The starting design is a 114-residue nanobody directed at a CheW-like domain-containing protein from Clostridia. All structures and binding effects described here are computed, not measured in a laboratory.

Target: MQELLNHQYIVFQILDEKYALKILDIYEIIKLQKITTVSNTKGFLEGVINLRGKIVPIVNVHKRFGIPSYKISKSTRIVVVKPRDEMIGIIVDGVNQVVKFKDVQPSLDIVSGIEGTYFEGMGVTSEGVVNIMNIDKVLYEE

Starting design: DVQLQESGGGLVQAGGSLRLSCAASGSTFGVRPNGWWRQAPGKEREFVARIFSPGLTFLADSVKGRFTISIDSAENTLALQMNRLKPEDTAVYYCFARGDRPYWGQGTQVTVSS

This is the structural model for those sequences.
């Protein structure tokens, strides 16, 4: 959809791949902190954190995408979004920059081993392609 | 509900500087301004800067090295320091806060003459 070109995106990294979310949709970006584990939850739900008095569930995007391993580093961040009016944090390997795409192409059926349904499209930059994440499908689709 | 008010716009010659400020009014805890967008005539509103913490700021490529975003803790206001202004920086500048939805100020005009 051409409306994707009318937005700027924050680019973040999961392993060697770049993904994007609209910068306007980001509630907060914080350093990784201790996550309180919650029993009997889906495997990609790491647990919860207390963000200034609010309990925020934390999703591990590596596990959500079936990526077998990840490495915590000083660049690891929690990106907080508020889909469906609920704050949810996602763990990412790093947050890079804000970009505006010069073109957007349809997602492939498979993107780096991940089903294309998790993406709204591929953003084209001077430095390569960035996968535009469909946060609703990542967080709520089974 | 939150009301955002920008100030500090005006007319300046190319190469000059301006400092924009944004204050929030209203009672909503946790909704504070932390971003700037701008809209030039005939163009879509575009991202300028956003600050998530003193060490985590993002700027559009077109303003990197010239603009600085900060939060004035003494005044509890959002600021945008704009240096080495260019005619292409001419736009209405909007203060932004992300709460339950996007909140925008009314805008302040910045005009850079050549």
């Amino acid at each position: 959809m051409q409306e994707l070109l009318n937005h700027q995106y924050i680019v973040f990294q999961i392993l060697d791949e770049k993904y994007a979310l609209k910068i306007l949709d980001i509630y907060e970006i914080i350093k990784l902190q201790k996550i309180t584990t919650v029993s009997n939850t889906k495997g990609f739900l790491e647990g919860v954190i207390n963000l200034r008095g609010k309990i925020v569930p934390i999703v591990n995007v590596h596990k959500r995408f079936g990526i077998p391993s990840y490495k915590i580093s000083k660049s690891t961040r929690i990106v907080v979004v508020k889909p469906r009016d609920e704050m949810i944090g996602i763990i990412v390997d790093g947050v890079n920059q804000v970009v505006k795409f010069k073109d957007v192409q349809p997602s492939l059926d498979i993107v780096s081993g991940i089903e294309g349904t998790y993406f709204e499209g591929m953003g084209v930059t001077s430095e390569g392609v960035v996968n535009i994440m469909n946060i609703d499908k990542v967080l709520y689709e089974e | 509900d939150v009301q955002l008010q920008e100030s500090g716009g005006g007319l300046v010659q190319a190469g000059g500087s301006l400092r924009l400020s944004c204050a929030a009014s209203g009672s909503t805890f946790g909704v504070r301004p932390n971003g700037w967008w701008r809209q030039a005539p005939g163009k879509e509103r575009e991202f300028v800067a956003r600050i998530f913490s003193p060490g985590l700021t993002f700027l559009a490529d077109s303003v990197k090295g010239r603009f600085t975003i900060s939060i004035d803790s003494a005044e509890n206001t959002l600021a945008l320091q704009m240096n080495r202004l260019k005619p292409e920086d001419t736009a209405v500048y909007y203060c932004f806060a992300r709460g339950d939805r996007p909140y925008w100020g009314q805008g302040t005009q910045v005009t850079v003459s050549s």

The nanobody sits with its framework, CDR2 and CDR3 against a largely hydrophobic surface. Its Trp37, Phe96, Pro102 and Trp104 surround target Leu24, while its Phe47 covers target Ile23 and Val98 and hydrogen-bonds through its backbone to Gln8. In CDR2, Phe52, Leu56 and Phe58 lie against the target's strands. Binder Arg50 and Arg98 add hydrogen bonds to the target backbone. Each mutant is made from the template, the best design so far, and compared with it.

## Mutant 1: F58Y, R98Y, P102D

In the template, Phe58 covers target Ile10, Val95, Gln97 and Val98, Arg98 meets target Leu24 and Tyr27, and Pro102 touches Leu24. The modelled interface deteriorates sharply. No reliable binding geometry emerges, so the loss cannot be traced to one mutation.

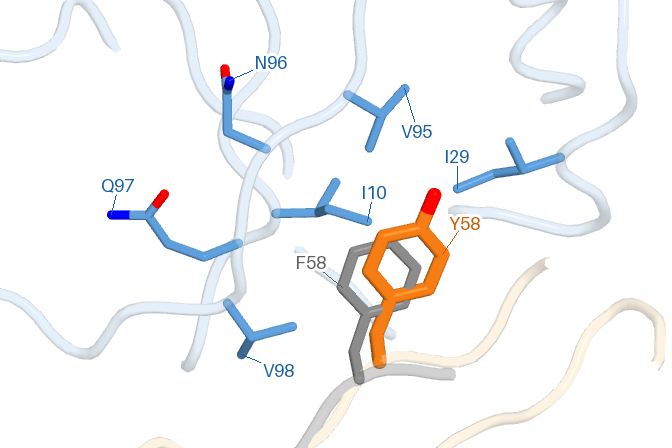
F58Y, with the old side chain gray, the new one orange, and target Ile10, Ile29 and Val95 to Val98 blue. These views use one predicted model apiece and draw its polar contacts as dashes; the text goes by what most predictions agree on, which may be fewer bonds.

## Mutant 2: F29E, P102G

Binder Phe29 has no lasting target contact, whereas Pro102 rests on target Leu24. The predicted effect is negative. Neither replacement engages the target, and the lost proline contact, the new glutamate or both could be responsible.

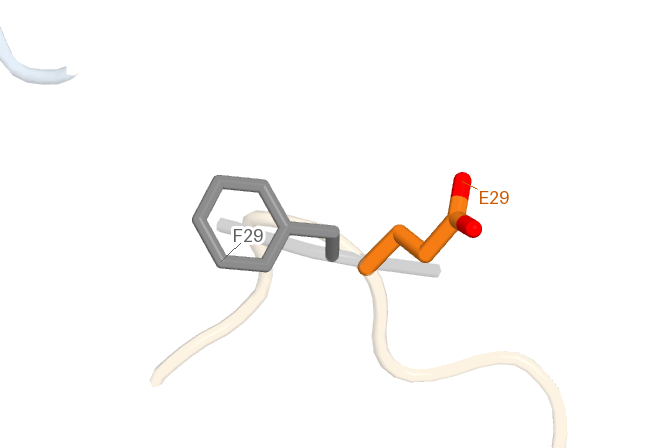
F29E, with no target residue near enough to show.

## Mutant 3: R50V, L56T, G99W

Binder Arg50 hydrogen-bonds to the backbone of target Ile23 and Ile26, Leu56 touches target Ile29, and Gly99 grazes target Tyr27 and Lys82. Predicted affinity falls steeply. Val50 and Thr56 retain some packing, but Trp99 adds little and binder Trp104 leaves Leu24. Losing the arginine's hydrogen bonds probably contributes.

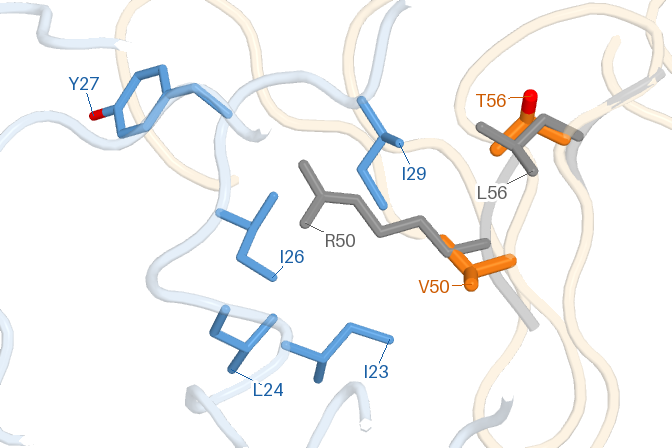
R50V and L56T beside target Ile23, Leu24, Ile26, Tyr27 and Ile29.

## Mutant 4: F52Y, L56I, G99R

Binder Phe52 lies against target Ile23, Ile26, Glu28 and Ile29, sharing Ile29 with Leu56, while Gly99 is peripheral. The combination is expected to hurt greatly. The mutant cannot be placed with confidence. A hydroxyl may be awkward to bury among isoleucines, but its effect is not isolated.

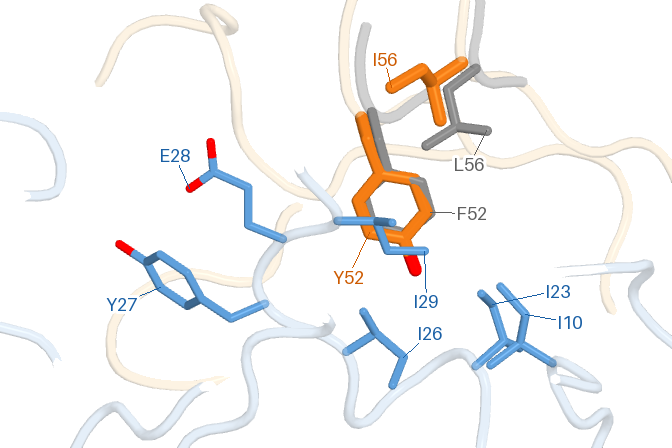
F52Y and L56I overlaid on the template's pose, near target Ile23, Ile26, Glu28 and Ile29.

## Mutant 5: L56M, F58L

Binder Leu56 contacts target Ile29, and Phe58 spans the patch around target Ile10 and Val98. The modelled interface deteriorates. Met56 additionally reaches target Val95, while Leu58 keeps only Ile10 and Val98. Either the flexible methionine or the reduced coverage could carry the cost.

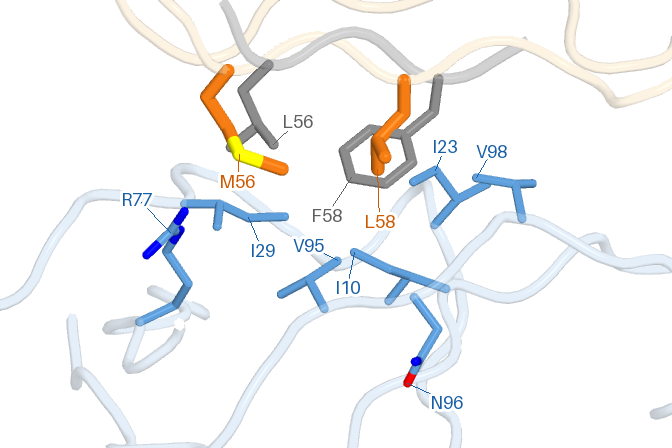
F58L and L56M near target Ile10, Ile29, Val95 and Val98.

## Mutant 6: F52R, L56V

Binder Phe52 sits among target Ile23, Ile26 and Ile29, with Leu56 alongside on Ile29. The predicted effect is strongly negative. No dependable pose results, plausibly because a charge enters a hydrophobic site, although the shorter valine may also matter.

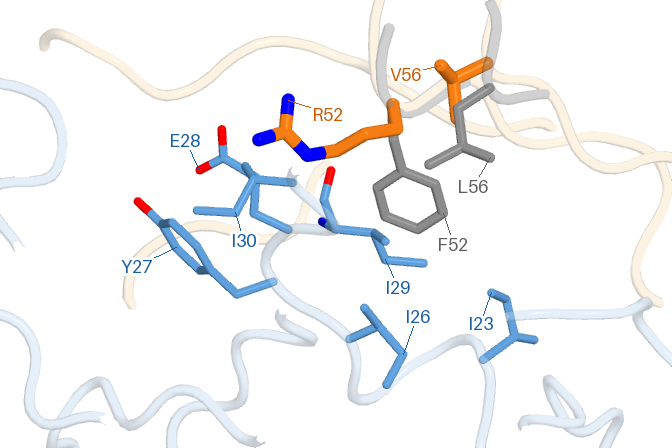
F52R and L56V overlaid on the template's pose, near target Ile23 and Ile26 to Ile30.

## Mutant 7: P54E

Pro54, in CDR2, makes no persistent contact with the target. Predicted affinity rises, and this mutant becomes the template. Glu54 lies against target Ile30 and Lys31 and hydrogen-bonds to the Lys31 backbone. Binder Ser53 gains backbone and side-chain hydrogen bonds to target Glu28, and Phe58 reaches target Ile29. Removing the rigid proline probably lets the loop settle along this strand.

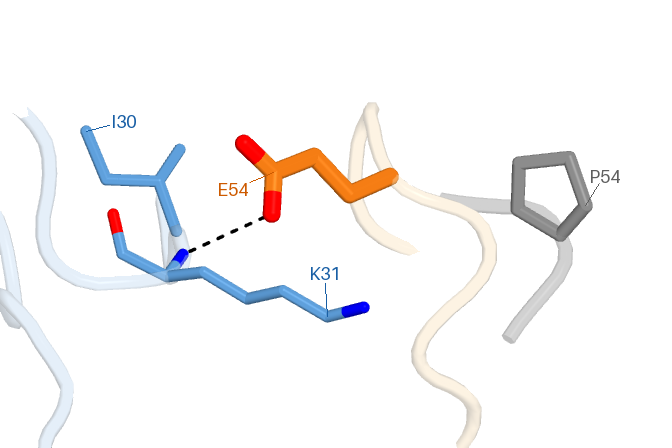
P54E beside target Ile30 and Lys31, with the old binder overlaid on the new pose.

## Mutant 8: F58E

Binder Phe58 now covers target Ile10, Ile29, Val95, Gln97 and Val98. The modelled interface deteriorates severely. Glu58 retains only Ile10 and Val98, whose nonpolar side chains probably cannot compensate a carboxylate for the water it sheds.

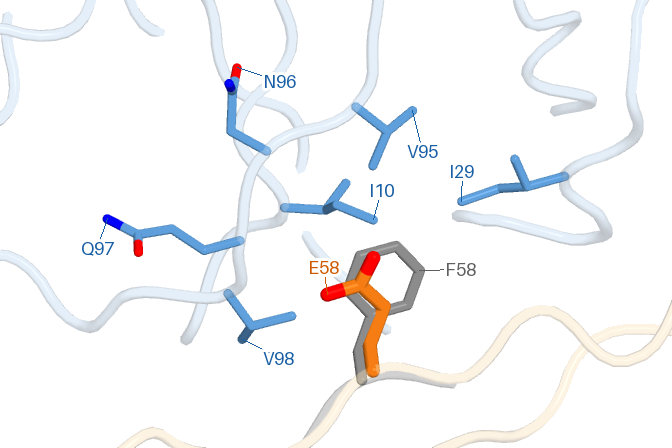
F58E against target Ile10, Ile29 and Val95 to Val98.

## Mutant 9: D100T

Asp100, in CDR3, only brushes target Lys82 and Asp85. The predicted effect is neutral, and the mutation is not kept. Thr100 is equally marginal, suggesting that neither side chain contributes much.

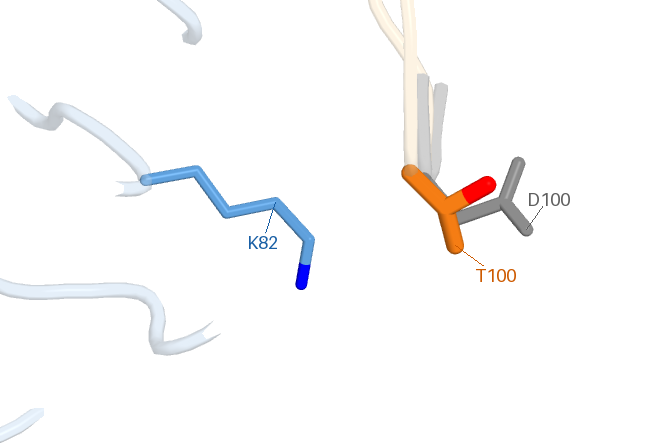
D100T near target Lys82.

## Mutant 10: R98Q, D100Y

Binder Arg98 leans on target Tyr27, and Asp100 lies at the rim near target Lys82. Together the mutations are expected to hurt. Gln98 keeps the Tyr27 contact and the Tyr100 backbone bonds to Lys82, so the contacts do not explain the decline.

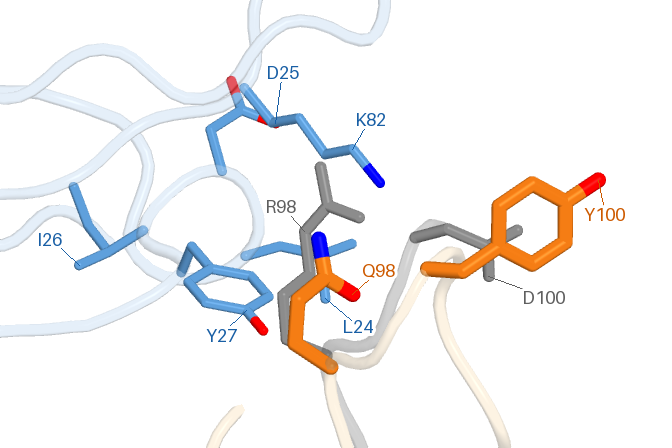
R98Q and D100Y with target Leu24 to Tyr27 and Lys82.

## Mutant 11: F29D, F58L

Binder Phe29 has no regular partner on the target, while Phe58 occupies the patch around target Ile10 and Val98. The modelled interface improves, and both mutations are carried forward. Leu58 holds Ile10 and Val98, and Asp29 stays unengaged. Binder Ser53 gains a hydrogen bond to target Arg52, although Glu54 packs less against target Lys31. Leucine appears adequate for this patch, but F58L also occurs in the unfavorable mutant 5, so the accompanying mutation or the template probably matters.

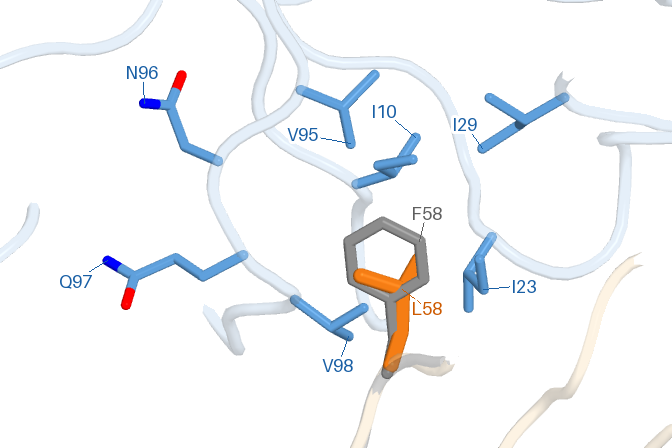
F58L among target Ile10, Ile23, Ile29 and Val95 to Val98.

## Mutant 12: G99I

Binder Gly99 skims target Tyr27 and Lys82. With isoleucine, predicted affinity falls. Ile99 hardly reaches Tyr27, and despite new hydrogen bonds to that residue, binder Arg50 loses target Ile23 and Trp104 loses target Leu24. The branched side chain may shift CDR3 unfavorably in this template.

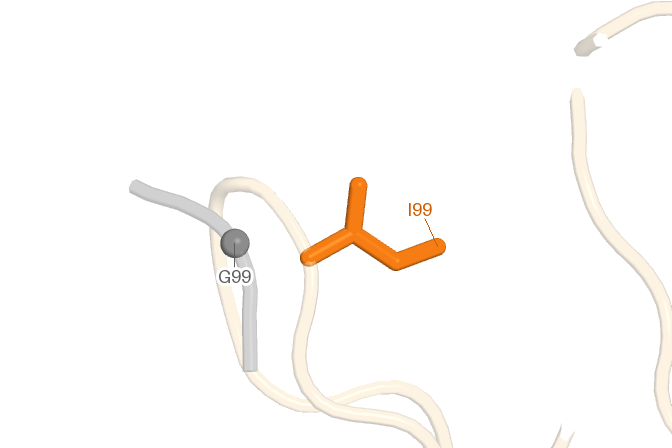
G99I, with no target residue within drawing range.

## Mutant 13: S53F, L58R

Binder Ser53 hydrogen-bonds to target Glu28 and Arg52, and Leu58 rests on target Ile10 and Val98. The predicted effect is very negative. Phe53 trades side-chain hydrogen bonds for packing, while Arg58 leaves Ile10 and bonds to the target backbone at Val95 and Asn96. Each residue probably mismatches the polarity of its site.

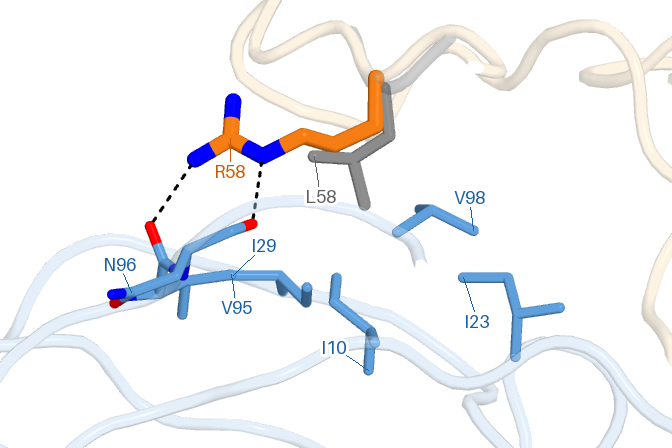
L58R near target Ile10, Val95, Asn96 and Val98.

## Mutant 14: N34D, P102G

Binder Asn34 lacks a stable target contact, and Pro102 touches target Leu24. Predicted affinity is essentially unchanged, and the template stays. Gly102 gives up Leu24, but binder Arg98 and Gly99 gain contacts with target Ile26 and Tyr27, respectively. The proline seems dispensable here, hinting that F29E contributes to the loss in mutant 2.

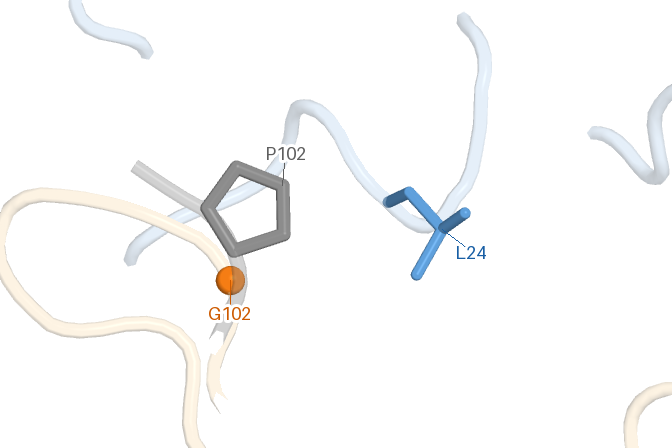
P102G beside target Leu24.

## Mutant 15: T57E

Thr57 lies between contacting CDR2 residues without itself engaging the target. The modelled interface holds level, and the mutation is not retained. Glu57 also finds no partner, which probably explains why its charge is tolerated.

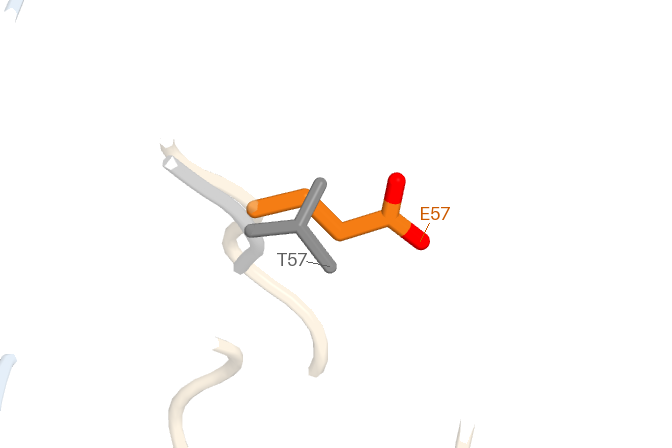
T57E, with no target residue close enough to appear.

## Mutant 16: L58K

Binder Leu58 sits on target Ile10 and Val98. Lysine here is expected to hurt. It keeps both contacts and bonds to the backbone of target Asn96, while binder Arg50 loses packing against target Ile23. The new bond probably fails to repay the cost of a charge beside a hydrophobic patch.

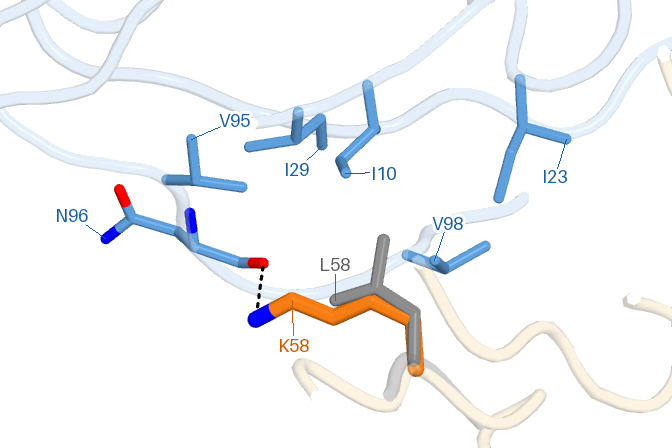
L58K near target Ile10, Ile23, Asn96 and Val98.

## Mutant 17: S53K, F96Y, G99D

Binder Ser53 bonds to target Glu28 and Arg52, Phe96 contacts target Leu24, and Gly99 is at the rim. Predicted affinity falls sharply. Lys53 places a positive charge near Arg52, Tyr96 and binder Trp104 lose their packing against Leu24, and Asp99 adds little. Both repulsion and weaker hydrophobic contact may contribute.

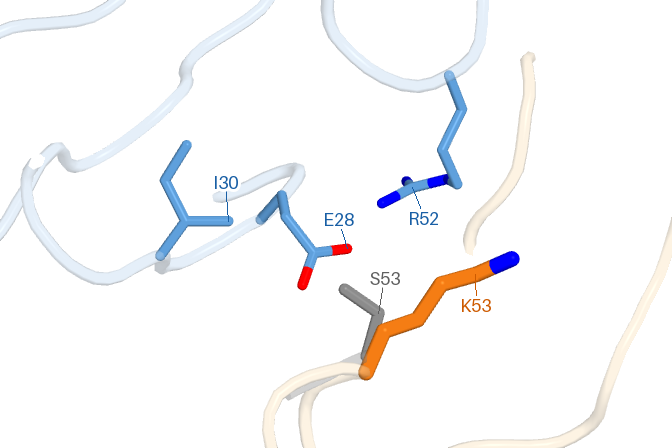
S53K beside target Glu28, Ile30 and Arg52.

## Mutant 18: L59R, R98Q, G99I

Binder Leu59 has no sustained target contact, Arg98 bonds to the target Leu24 backbone and leans on Tyr27, and Gly99 grazes target Tyr27 and Lys82. The predicted effect is positive, and all three mutations are kept. Gln98 preserves the arginine's contacts, Arg59 brushes target Val98, and Ile99 lightly meets target Tyr27 and Met87. Binder Arg50 shifts a hydrogen bond from target Ile23 to Tyr27, the Asp100 backbone bonds to target Lys82, and Ser53 releases target Arg52. Because R98Q and G99I each appear in earlier unfavorable mutants, the gain probably depends on Arg59 or on the combination.

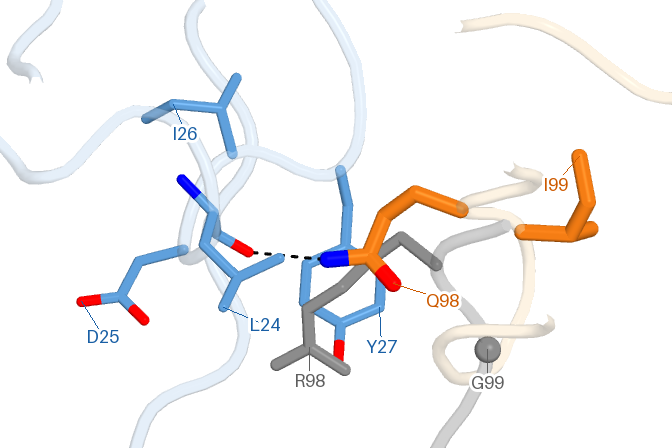
R98Q and G99I beside target Leu24 to Tyr27.

## The final design

Mutant 18 is the best design overall, carrying F29D, P54E, F58L, L59R, R98Q and G99I. Its interface is modelled with confidence and is predicted to be much better than the starting one.

Final design: DVQLQESGGGLVQAGGSLRLSCAASGSTDGVRPNGWWRQAPGKEREFVARIFSEGLTLRADSVKGRFTISIDSAENTLALQMNRLKPEDTAVYYCFAQIDRPYWGQGTQVTVSS

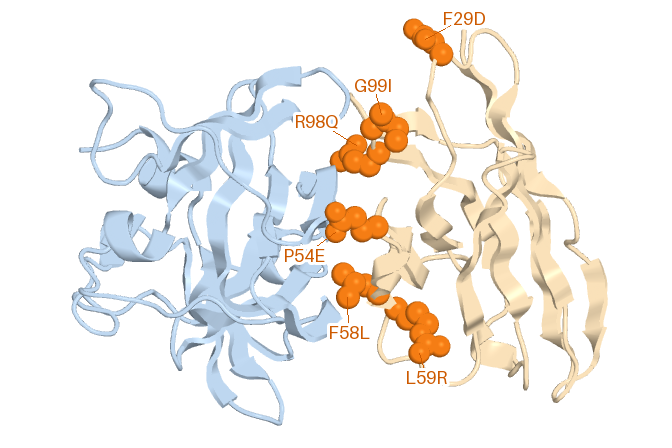
The final complex, with the target pale blue, the binder pale orange and the mutated side chains as orange spheres.

## What the target wants

The predictions favor hydrophobic packing bordered by hydrogen bonds, often to the target backbone. Binder Trp37, Phe47 and Phe96 provide aromatic cover for target Ile23 and Leu24, and binder Phe52 and Leu56 cover target Ile29, although none is tested alone. Position 58 suits a nonpolar residue, such as leucine or phenylalanine, against target Ile10 and Val98.

The favored polar residues on the binder are arginine at 50, a small hydrogen-bonding serine at 53, and glutamine or arginine at 98. Glutamate in place of proline at 54, beside target Ile30 and Lys31, is the only gain traced to a single mutation.

The predictions argue against either charge at binder position 58 and, less directly, against polar replacements at 52, bulky or positive residues at 53, and shortening Arg50. Positions 57 and 100 tolerate the single mutations tried, whereas the result of enlarging position 99 depends on the mutations that accompany it.